The target is a nucleotidyltransferase from Hyphomicrobiales.

Target sequence: MIDREEIILSLRRLQPRLRERGISRLAIFGSRARGNPRPDSDLDVLVDIKPETKFSLIDLVGISHIIGDELGLSANMFMRRSLEPGLANTIRPEIIEVFND

Starting binder: MSIYEQIYNLLREALDHPERALELYRRIARLALENPNFDATGREIALLVKLRKRVYAIVKRQHGEAAANEFF

Predicted starting complex, target first:
Amino acid sequence: MIDREEIILSLRRLQPRLRERGISRLAIFGSRARGNPRPDSDLDVLVDIKPETKFSLIDLVGISHIIGDELGLSANMFMRRSLEPGLANTIRPEIIEVFND
Amino acid sequence: MSIYEQIYNLLREALDHPERALELYRRIARLALENPNFDATGREIALLVKLRKRVYAIVKRQHGEAAANEFF
Repeated sequence: MIDREEIILSLRRLQPRLRERGISRLAIFGSRARGNPRPDSDLDVLVDIKPETKFSLIDLVGISHIIGDELGLSANMFMRRSLEPGLANTIRPEIIEVFND
Repeated sequence: MSIYEQIYNLLREALDHPERALELYRRIARLALENPNFDATGREIALLVKLRKRVYAIVKRQHGEAAANEFF
């Protein structure tokens, strides 16, 4: 099973491709960030979008495919700009920043 | 009806009626592109991405990779 450090390194390798698609910041959370996943656990991914980038649901799905193909995991995509306060508070202690431009 | 609800309903319809998947897939794409900043919670967005990936798989199986990747 891919471990947390391997996930982080792989996502950092993707940074140029993700930036080309409008991602300015990427973090992970959830069981894989906490270090207690099941083998079939999704990877919970939180992204920020560059200012002035046209970025739709379609673009977010594309990011999910890129991450999924690289990691062999299903990526569960969240945008920071849409994150409800309750969820934001819950995940704050477990967030791991992967890159931040 | 909110943009979230419209997209959700179209995605569900495509899953329930795979023979219409490509048509609905294209309608969903246009609606999403026309409304890039529609109001939805983080969990709602995550659900739409999951459902969209399932419809993608149907379109890819039925019509090939080029059709599925037309709008992603």

All structures and binding outcomes here are computer predictions, not measurements.

## Variant 1: A40G

The starting design is the first incumbent, the best design so far. Its loop residue A40 only grazes the target's S82. What does removing the methyl group do?

A40G is predicted to weaken binding. G40 still grazes S82, while the binder's P36 leaves target S56 and its F38 picks up target L57. Glycine may loosen the loop that positions these residues.

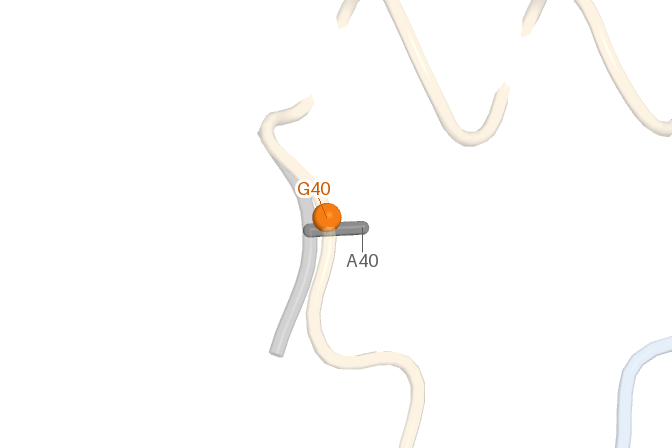
A40G, with no target residue near enough to draw; close-ups show old side chains in gray, new ones in orange and target residues in blue. Dashes in these pictures mark polar contacts in a single prediction; the text goes by what most predictions agree on, which may be fewer bonds.

## Variant 2: R43E

In binder helix 3, R43 forms a salt bridge with target E84 and rests against L87. What follows from reversing its charge?

The variant is expected to be a much weaker binder. E43 puts a negative charge beside E84, and although binder T41 now touches E84, binder G42 loses its backbone hydrogen bond to it. Repulsion in place of attraction is the likely cause.

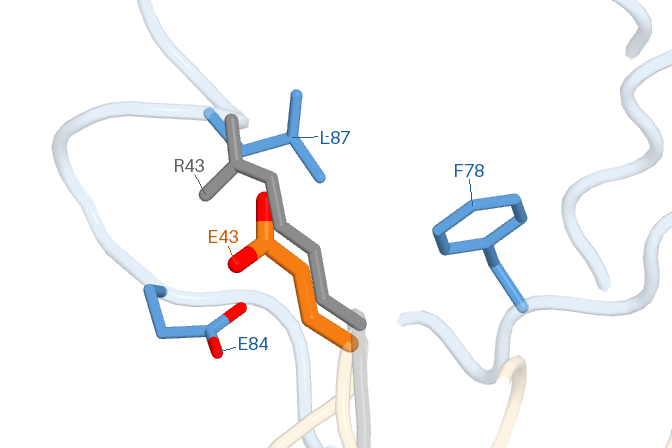
R43E beside target F78, E84 and L87.

## Variant 3: A29Y+T41L

Binder A29, in helix 2, brushes target I58, and loop residue T41 brushes target S82 and E84. How do larger side chains fare at these lightly engaged positions?

The pair is computed to be strongly unfavorable. Y29 packs against I58 and L41 against E84, but binder P36 loses target S56 and binder K53 loses its hydrogen bond to target S64. The added bulk may shift the binder, though neither swap can be singled out here.

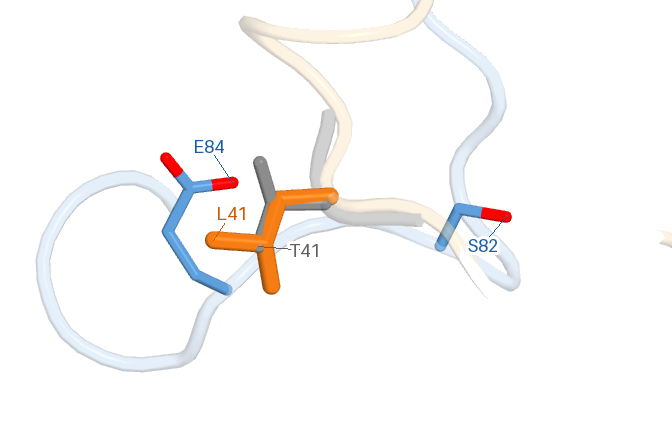
T41L with target S82 and E84.

## Variant 4: A29Y+V49F

Binder V49, in helix 3, sits against the target's hydrophobic L60, V61 and M77. What if it becomes phenylalanine, while A29 near target I58 again becomes tyrosine?

This variant is predicted to bind far more weakly. Y29 meets I58, and F49 keeps valine's partners while reaching target L57 and S64. However, binder R43, I45 and A46 lose their packing on target L87, M79 and F78, respectively. The rings may prop helix 3 away from that surface.

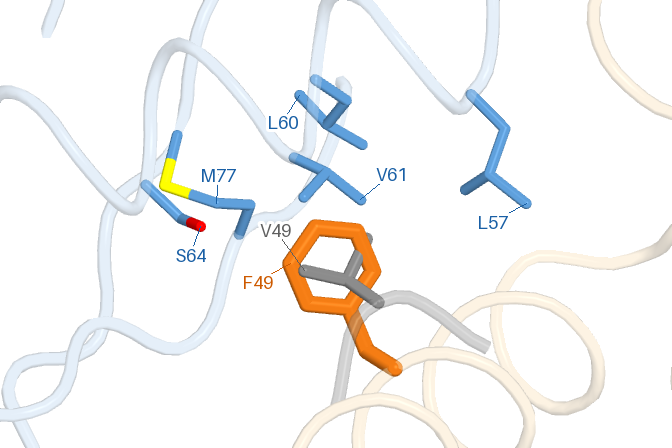
V49F among target L57, L60, V61, S64 and M77.

## Variant 5: L33D+R43D

Binder L33, in helix 2, lies against target I58, and R43 engages target E84 and L87. What is the effect of aspartate at both sites?

Binding is predicted to weaken sharply, and the complex cannot be modelled with confidence. D43 would plausibly repel E84, as E43 appears to, while D33 offers little nonpolar surface to I58. Their shares of the loss are unknown.

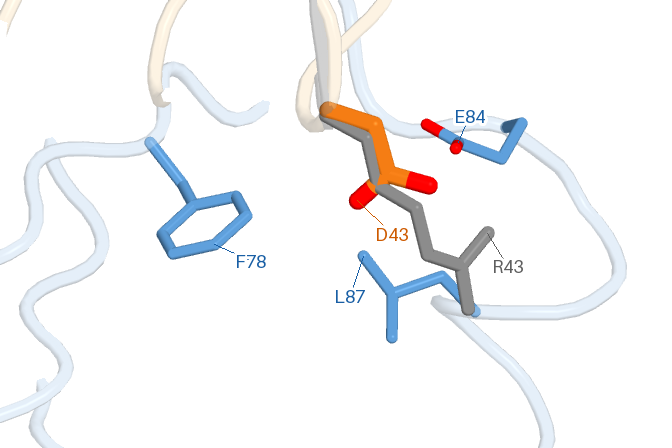
R43D, overlaid on the incumbent's pose, with target F78, E84 and L87.

## Variant 6: A32Y+L33F

In binder helix 2, A32 nestles against target L57 and I58, and L33 also meets I58. How does this patch respond to aromatic rings?

The swaps are computed to be highly unfavorable, and no reliable binding arrangement emerges. A plausible reading is that a space fitting alanine cannot hold tyrosine, although F33 could also be responsible.

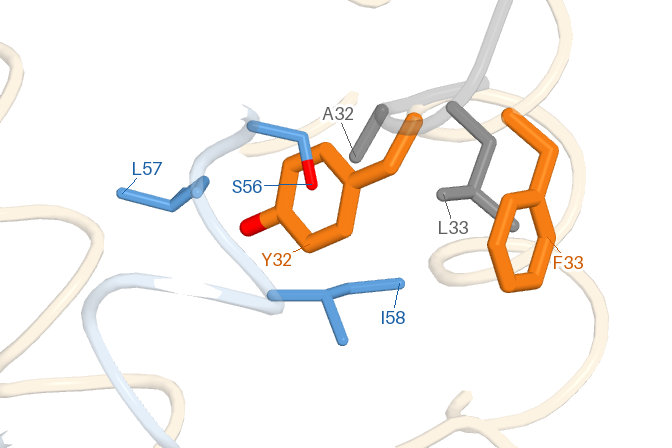
A32Y+L33F near target S56, L57 and I58.

## Variant 7: G42N+V49I

Binder G42, in helix 3, hydrogen-bonds through its backbone to target E84 and the backbone of S82. Binder V49 contacts target L60, V61 and M77. What comes of enlarging both?

The result is expected to be a far weaker binder. N42 packs on target F78 and S82 and hydrogen-bonds to the backbones of M79 and S82, but glycine's backbone bonds are gone, and I49 retains only M77. Binder F38 and I45 gain contacts, while P36, R43 and A46 lose packing. Glycine may allow a close approach that side-chain bonds cannot replace, though V49I clouds the comparison.

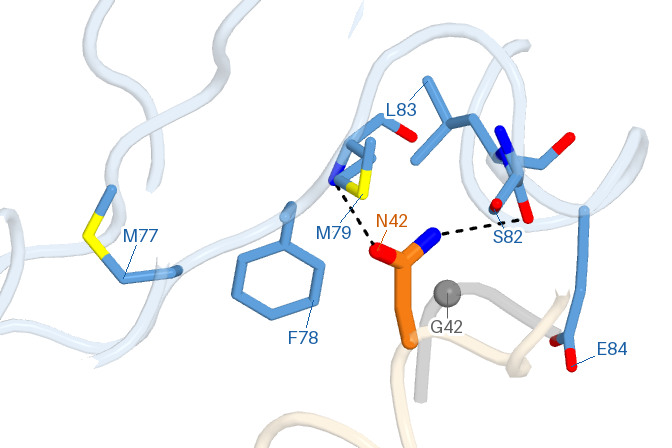
G42N with target M77, F78, M79, S82, L83 and E84.

## Variant 8: A29L

Binder A29 makes only glancing contact with target I58. What does leucine do here, with no other swap?

A29L is predicted to weaken binding greatly, leaving the binder's placement uncertain. Leucine suits isoleucine chemically, so lack of room is the likelier problem. That reading also fits both variants containing A29Y.

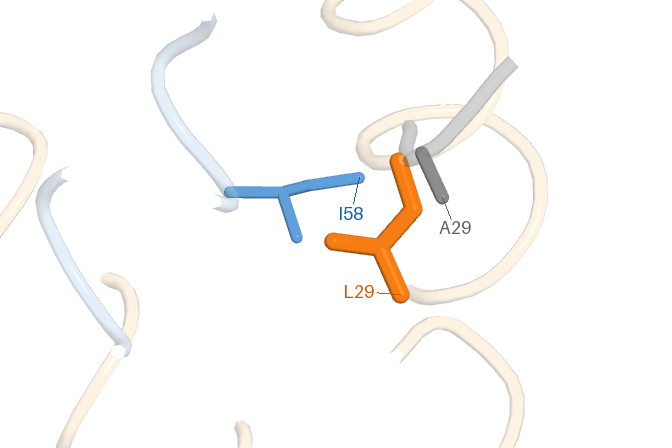
A29L next to target I58.

## Variant 9: P36I

In the loop after binder helix 2, P36 rests on target S56. How does isoleucine compare?

The variant is predicted to bind much more weakly, with no trustworthy pose. Proline restricts the backbone and may help shape this loop, or isoleucine may simply be too large here. Without dependable contacts, the cause stays open.

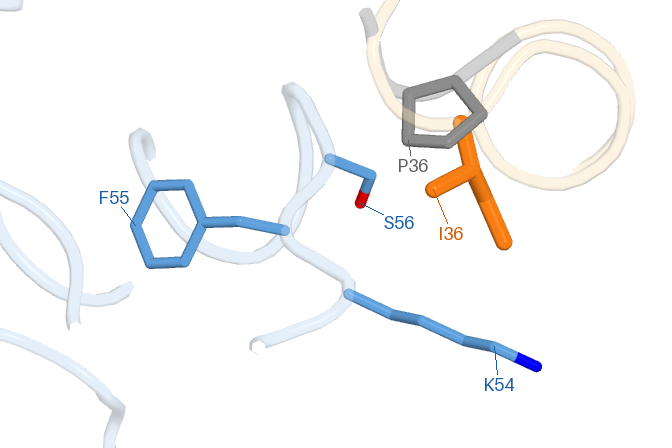
P36I near target K54, F55 and S56.

## Variant 10: T41L

Binder T41 lightly touches target S82 and E84. What does leucine do there without A29Y alongside it?

Alone, T41L is computed to be very unfavorable, and the binder finds no well-defined placement. Threonine just before a helix can help organize its first turn, so leucine may disturb the start of helix 3, where binder G42 meets the target.

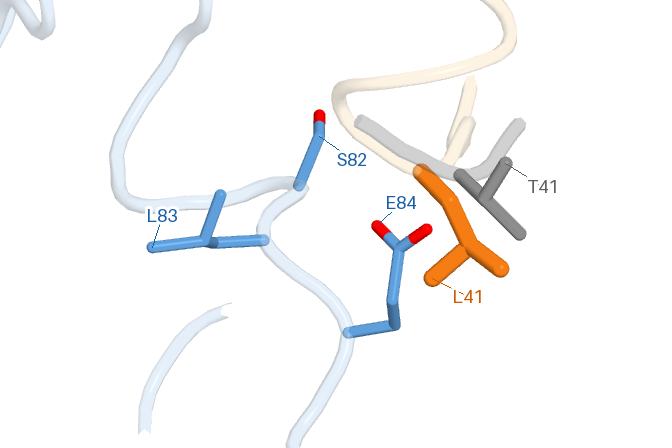
T41L, overlaid on the incumbent's pose, with target S82, L83 and E84.

## Variant 11: R43Q+A46T

Binder R43 pairs with target E84 and touches L87, while A46, a turn along helix 3, lies against target F78. What happens with neutral polar residues at both positions?

The pair is predicted to weaken binding substantially. Q43 scarcely reaches E84, and T46 trades F78 packing for a hydrogen bond to the backbone of target M77. Binder N37 gains a backbone bond with target F55, while P36 leaves target S56. The new bonds apparently fail to repay the lost salt bridge and packing.

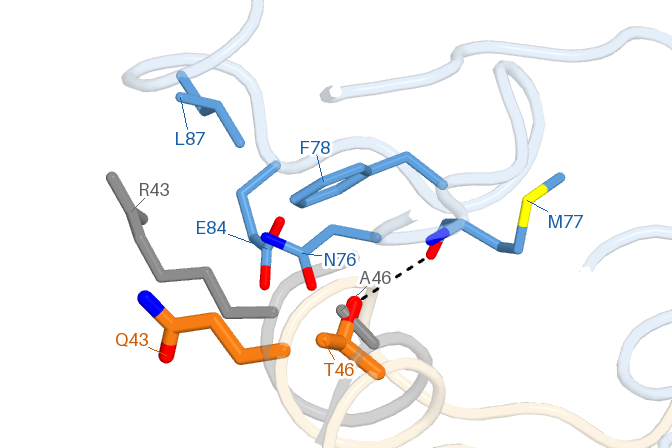
R43Q+A46T with target N76, M77, F78, E84 and L87.

## Variant 12: T41E

Binder T41 sits at the fringe of target S82 and E84. What if it carries a negative charge?

This is expected to be a much weaker binder, and its pose is unreliable. Glutamate could repel E84, but uncharged leucine also fares badly, so losing threonine's compact shape or hydroxyl group may be the shared cause.

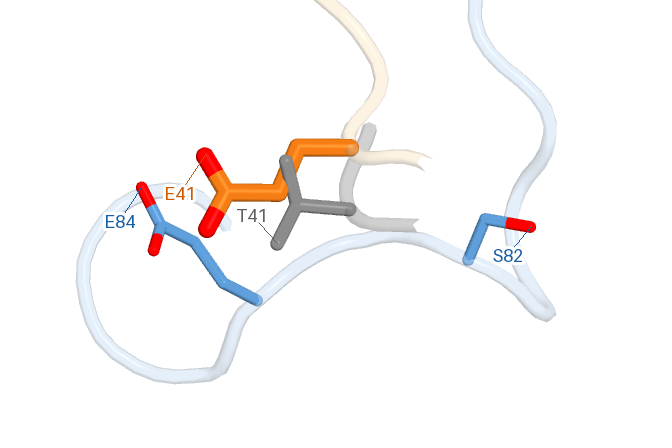
T41E near target S82 and E84.

## Variant 13: L33K

Binder L33 packs against target I58 from helix 2. What does lysine do in its place?

L33K is predicted to strengthen binding, and this variant becomes the incumbent. K33 still packs on I58, probably through its hydrocarbon stem, which would leave the charged tip in water. Aspartate and phenylalanine lack that combination. No new contact accounts for the gain.

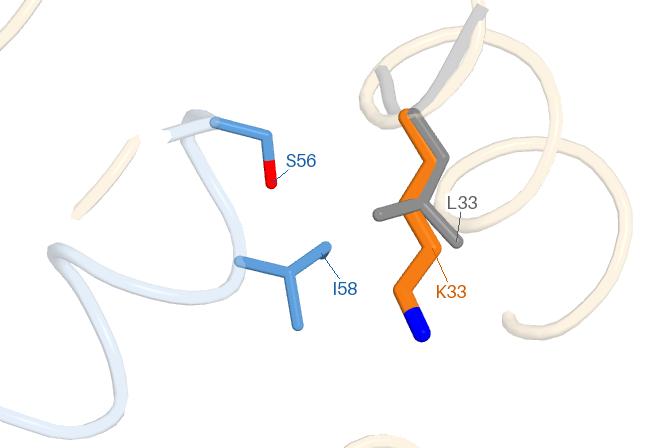
L33K with target S56 and I58.

## Variant 14: A32G+L48K

In the incumbent, now carrying K33, A32 touches target I58, and L48 in helix 3 touches target L57. What follows from trimming one and charging the other?

The combination is computed to be strongly unfavorable, with no dependable pose. Glycine removes a packing methyl and can destabilize a helix, while lysine might bury a charge against L57. Either could explain the loss.

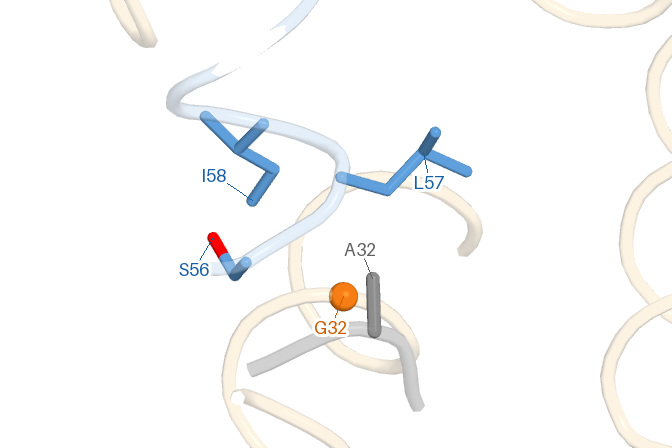
A32G near target S56, L57 and I58.

## Variant 15: R43Y+Y56T

In this incumbent's model, binder R43 packs on target L87, and Y56, further along helix 3, packs on target H65. What if the first gains a ring and the second gives one up?

The variant is predicted to bind far more weakly. Y43 contacts target F78 and L87, but T56 has no stable partner. Binder R52 and K53 gain packing on target I58 and H65, respectively, while I45 loses target M79 and K53 loses a hydrogen bond to the backbone of target A75. Losing the ring beside H65, the positive charge near target E84, or both may outweigh the gains.

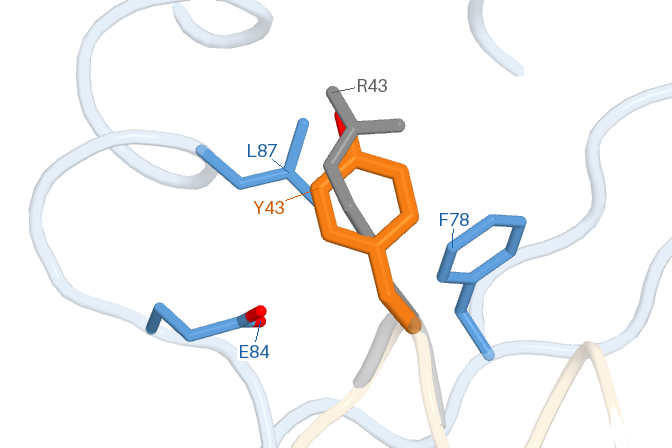
R43Y with target F78, E84 and L87.

## Variant 16: N35F

Binder N35, in the loop after helix 2, has no lasting contact with the target. Does it matter if it becomes phenylalanine?

N35F is predicted to weaken binding severely, and the pose becomes uncertain. The contacts offer no explanation. An indirect effect on the loop is possible, and such an effect could depend on the rest of the binder.

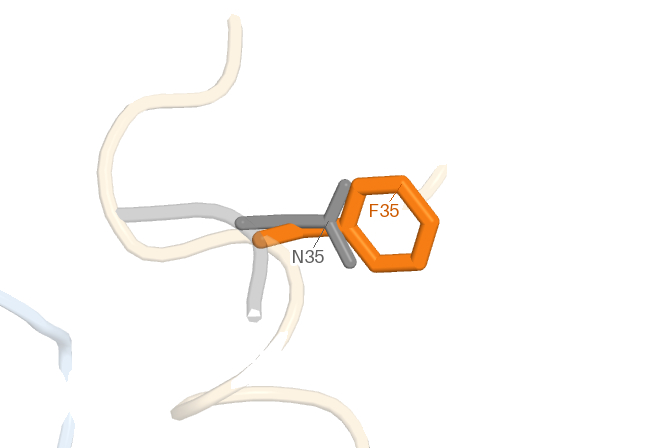
N35F, with no target residue close enough to be drawn.

## Variant 17: N35F+R52F

Binder R52, in helix 3, lies against target V61. What happens when it becomes phenylalanine together with N35, which has no steady target partner?

This variant is predicted to bind much more tightly and becomes the incumbent, carrying K33, F35 and F52. F52 packs on both I58 and V61 of the target, while F35 still makes no steady contact. Only R52F separates this from variant 16, so it accounts for the turnaround, probably because a nonpolar ring suits that patch better than a charged arginine. Whether F35 helps alongside F52 is untested.

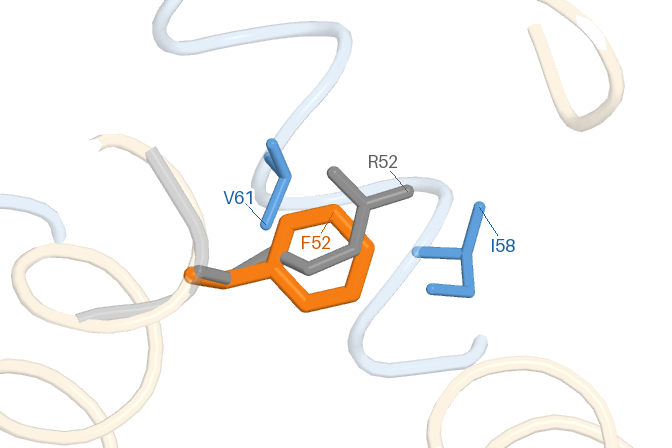
R52F against target I58 and V61.

## Variant 18: P36V+F52Y

In the incumbent, P36 rests on target S56, and F52 spans target I58 and V61. What do valine and tyrosine do in their places?

Predicted binding is essentially unchanged, so the incumbent stays. V36 keeps S56 and adds a backbone hydrogen bond to target R81, while Y52 retains only V61. Binder A32 and F35 gain backbone bonds with target L57, on which F35 also packs, but binder A29 loses I58 and N37 loses its bond to R81. Gains and losses may cancel. Proline is evidently replaceable in this setting, despite the result for P36I.

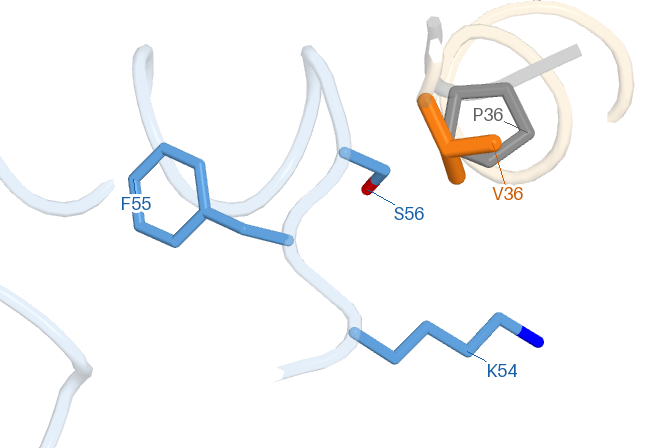
P36V near target K54, F55 and S56.

## What the target wants

The best design overall is variant 17, which carries L33K+N35F+R52F. It has a confidently modelled interface and is expected to be a much stronger binder than the starting design.

Final binder: MSIYEQIYNLLREALDHPERALELYRRIARLAKEFPNFDATGREIALLVKLFKRVYAIVKRQHGEAAANEFF

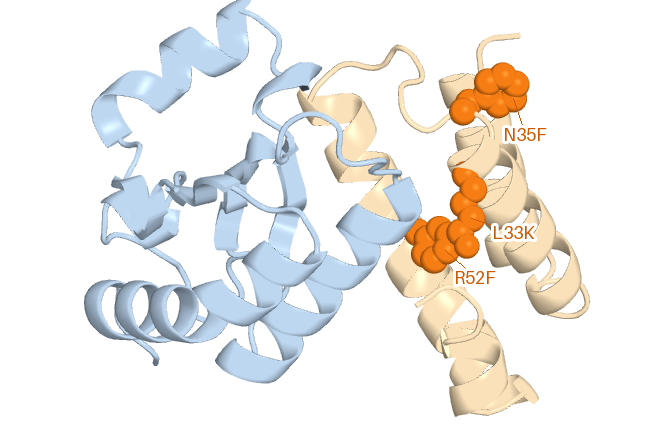
The final complex, with the target in pale blue, the binder in pale orange and side chains that differ from the start as orange spheres.

The predictions favor closely fitted nonpolar cover for the target's L57, I58, L60, V61 and M77. Binder I7, A29, A32, L48, V49 and F52 provide it, with F72 also reaching I58 and V61. An aromatic ring suits position 52, and lysine is preferred to leucine at 33. Small residues appear best at 29 and 32, and valine at 49, though the evidence for 32 and 49 comes only from paired swaps.

Around target S82 and E84, the predictions favor binder T41, the backbone hydrogen bonds of G42 and the positive charge of R43. Further support in the final model comes from binder P36 on target S56, N37 bonding to target R81, A46 on target F78, K53 bonding to target S64 and A75, and Y56 on target H65.

The predictions argue against acidic side chains near target E84, extra bulk where the fit is already close, and glycine at binder position 40. Loop swaps need judging in context, and an added contact seems worthwhile only if the surrounding interface stays seated.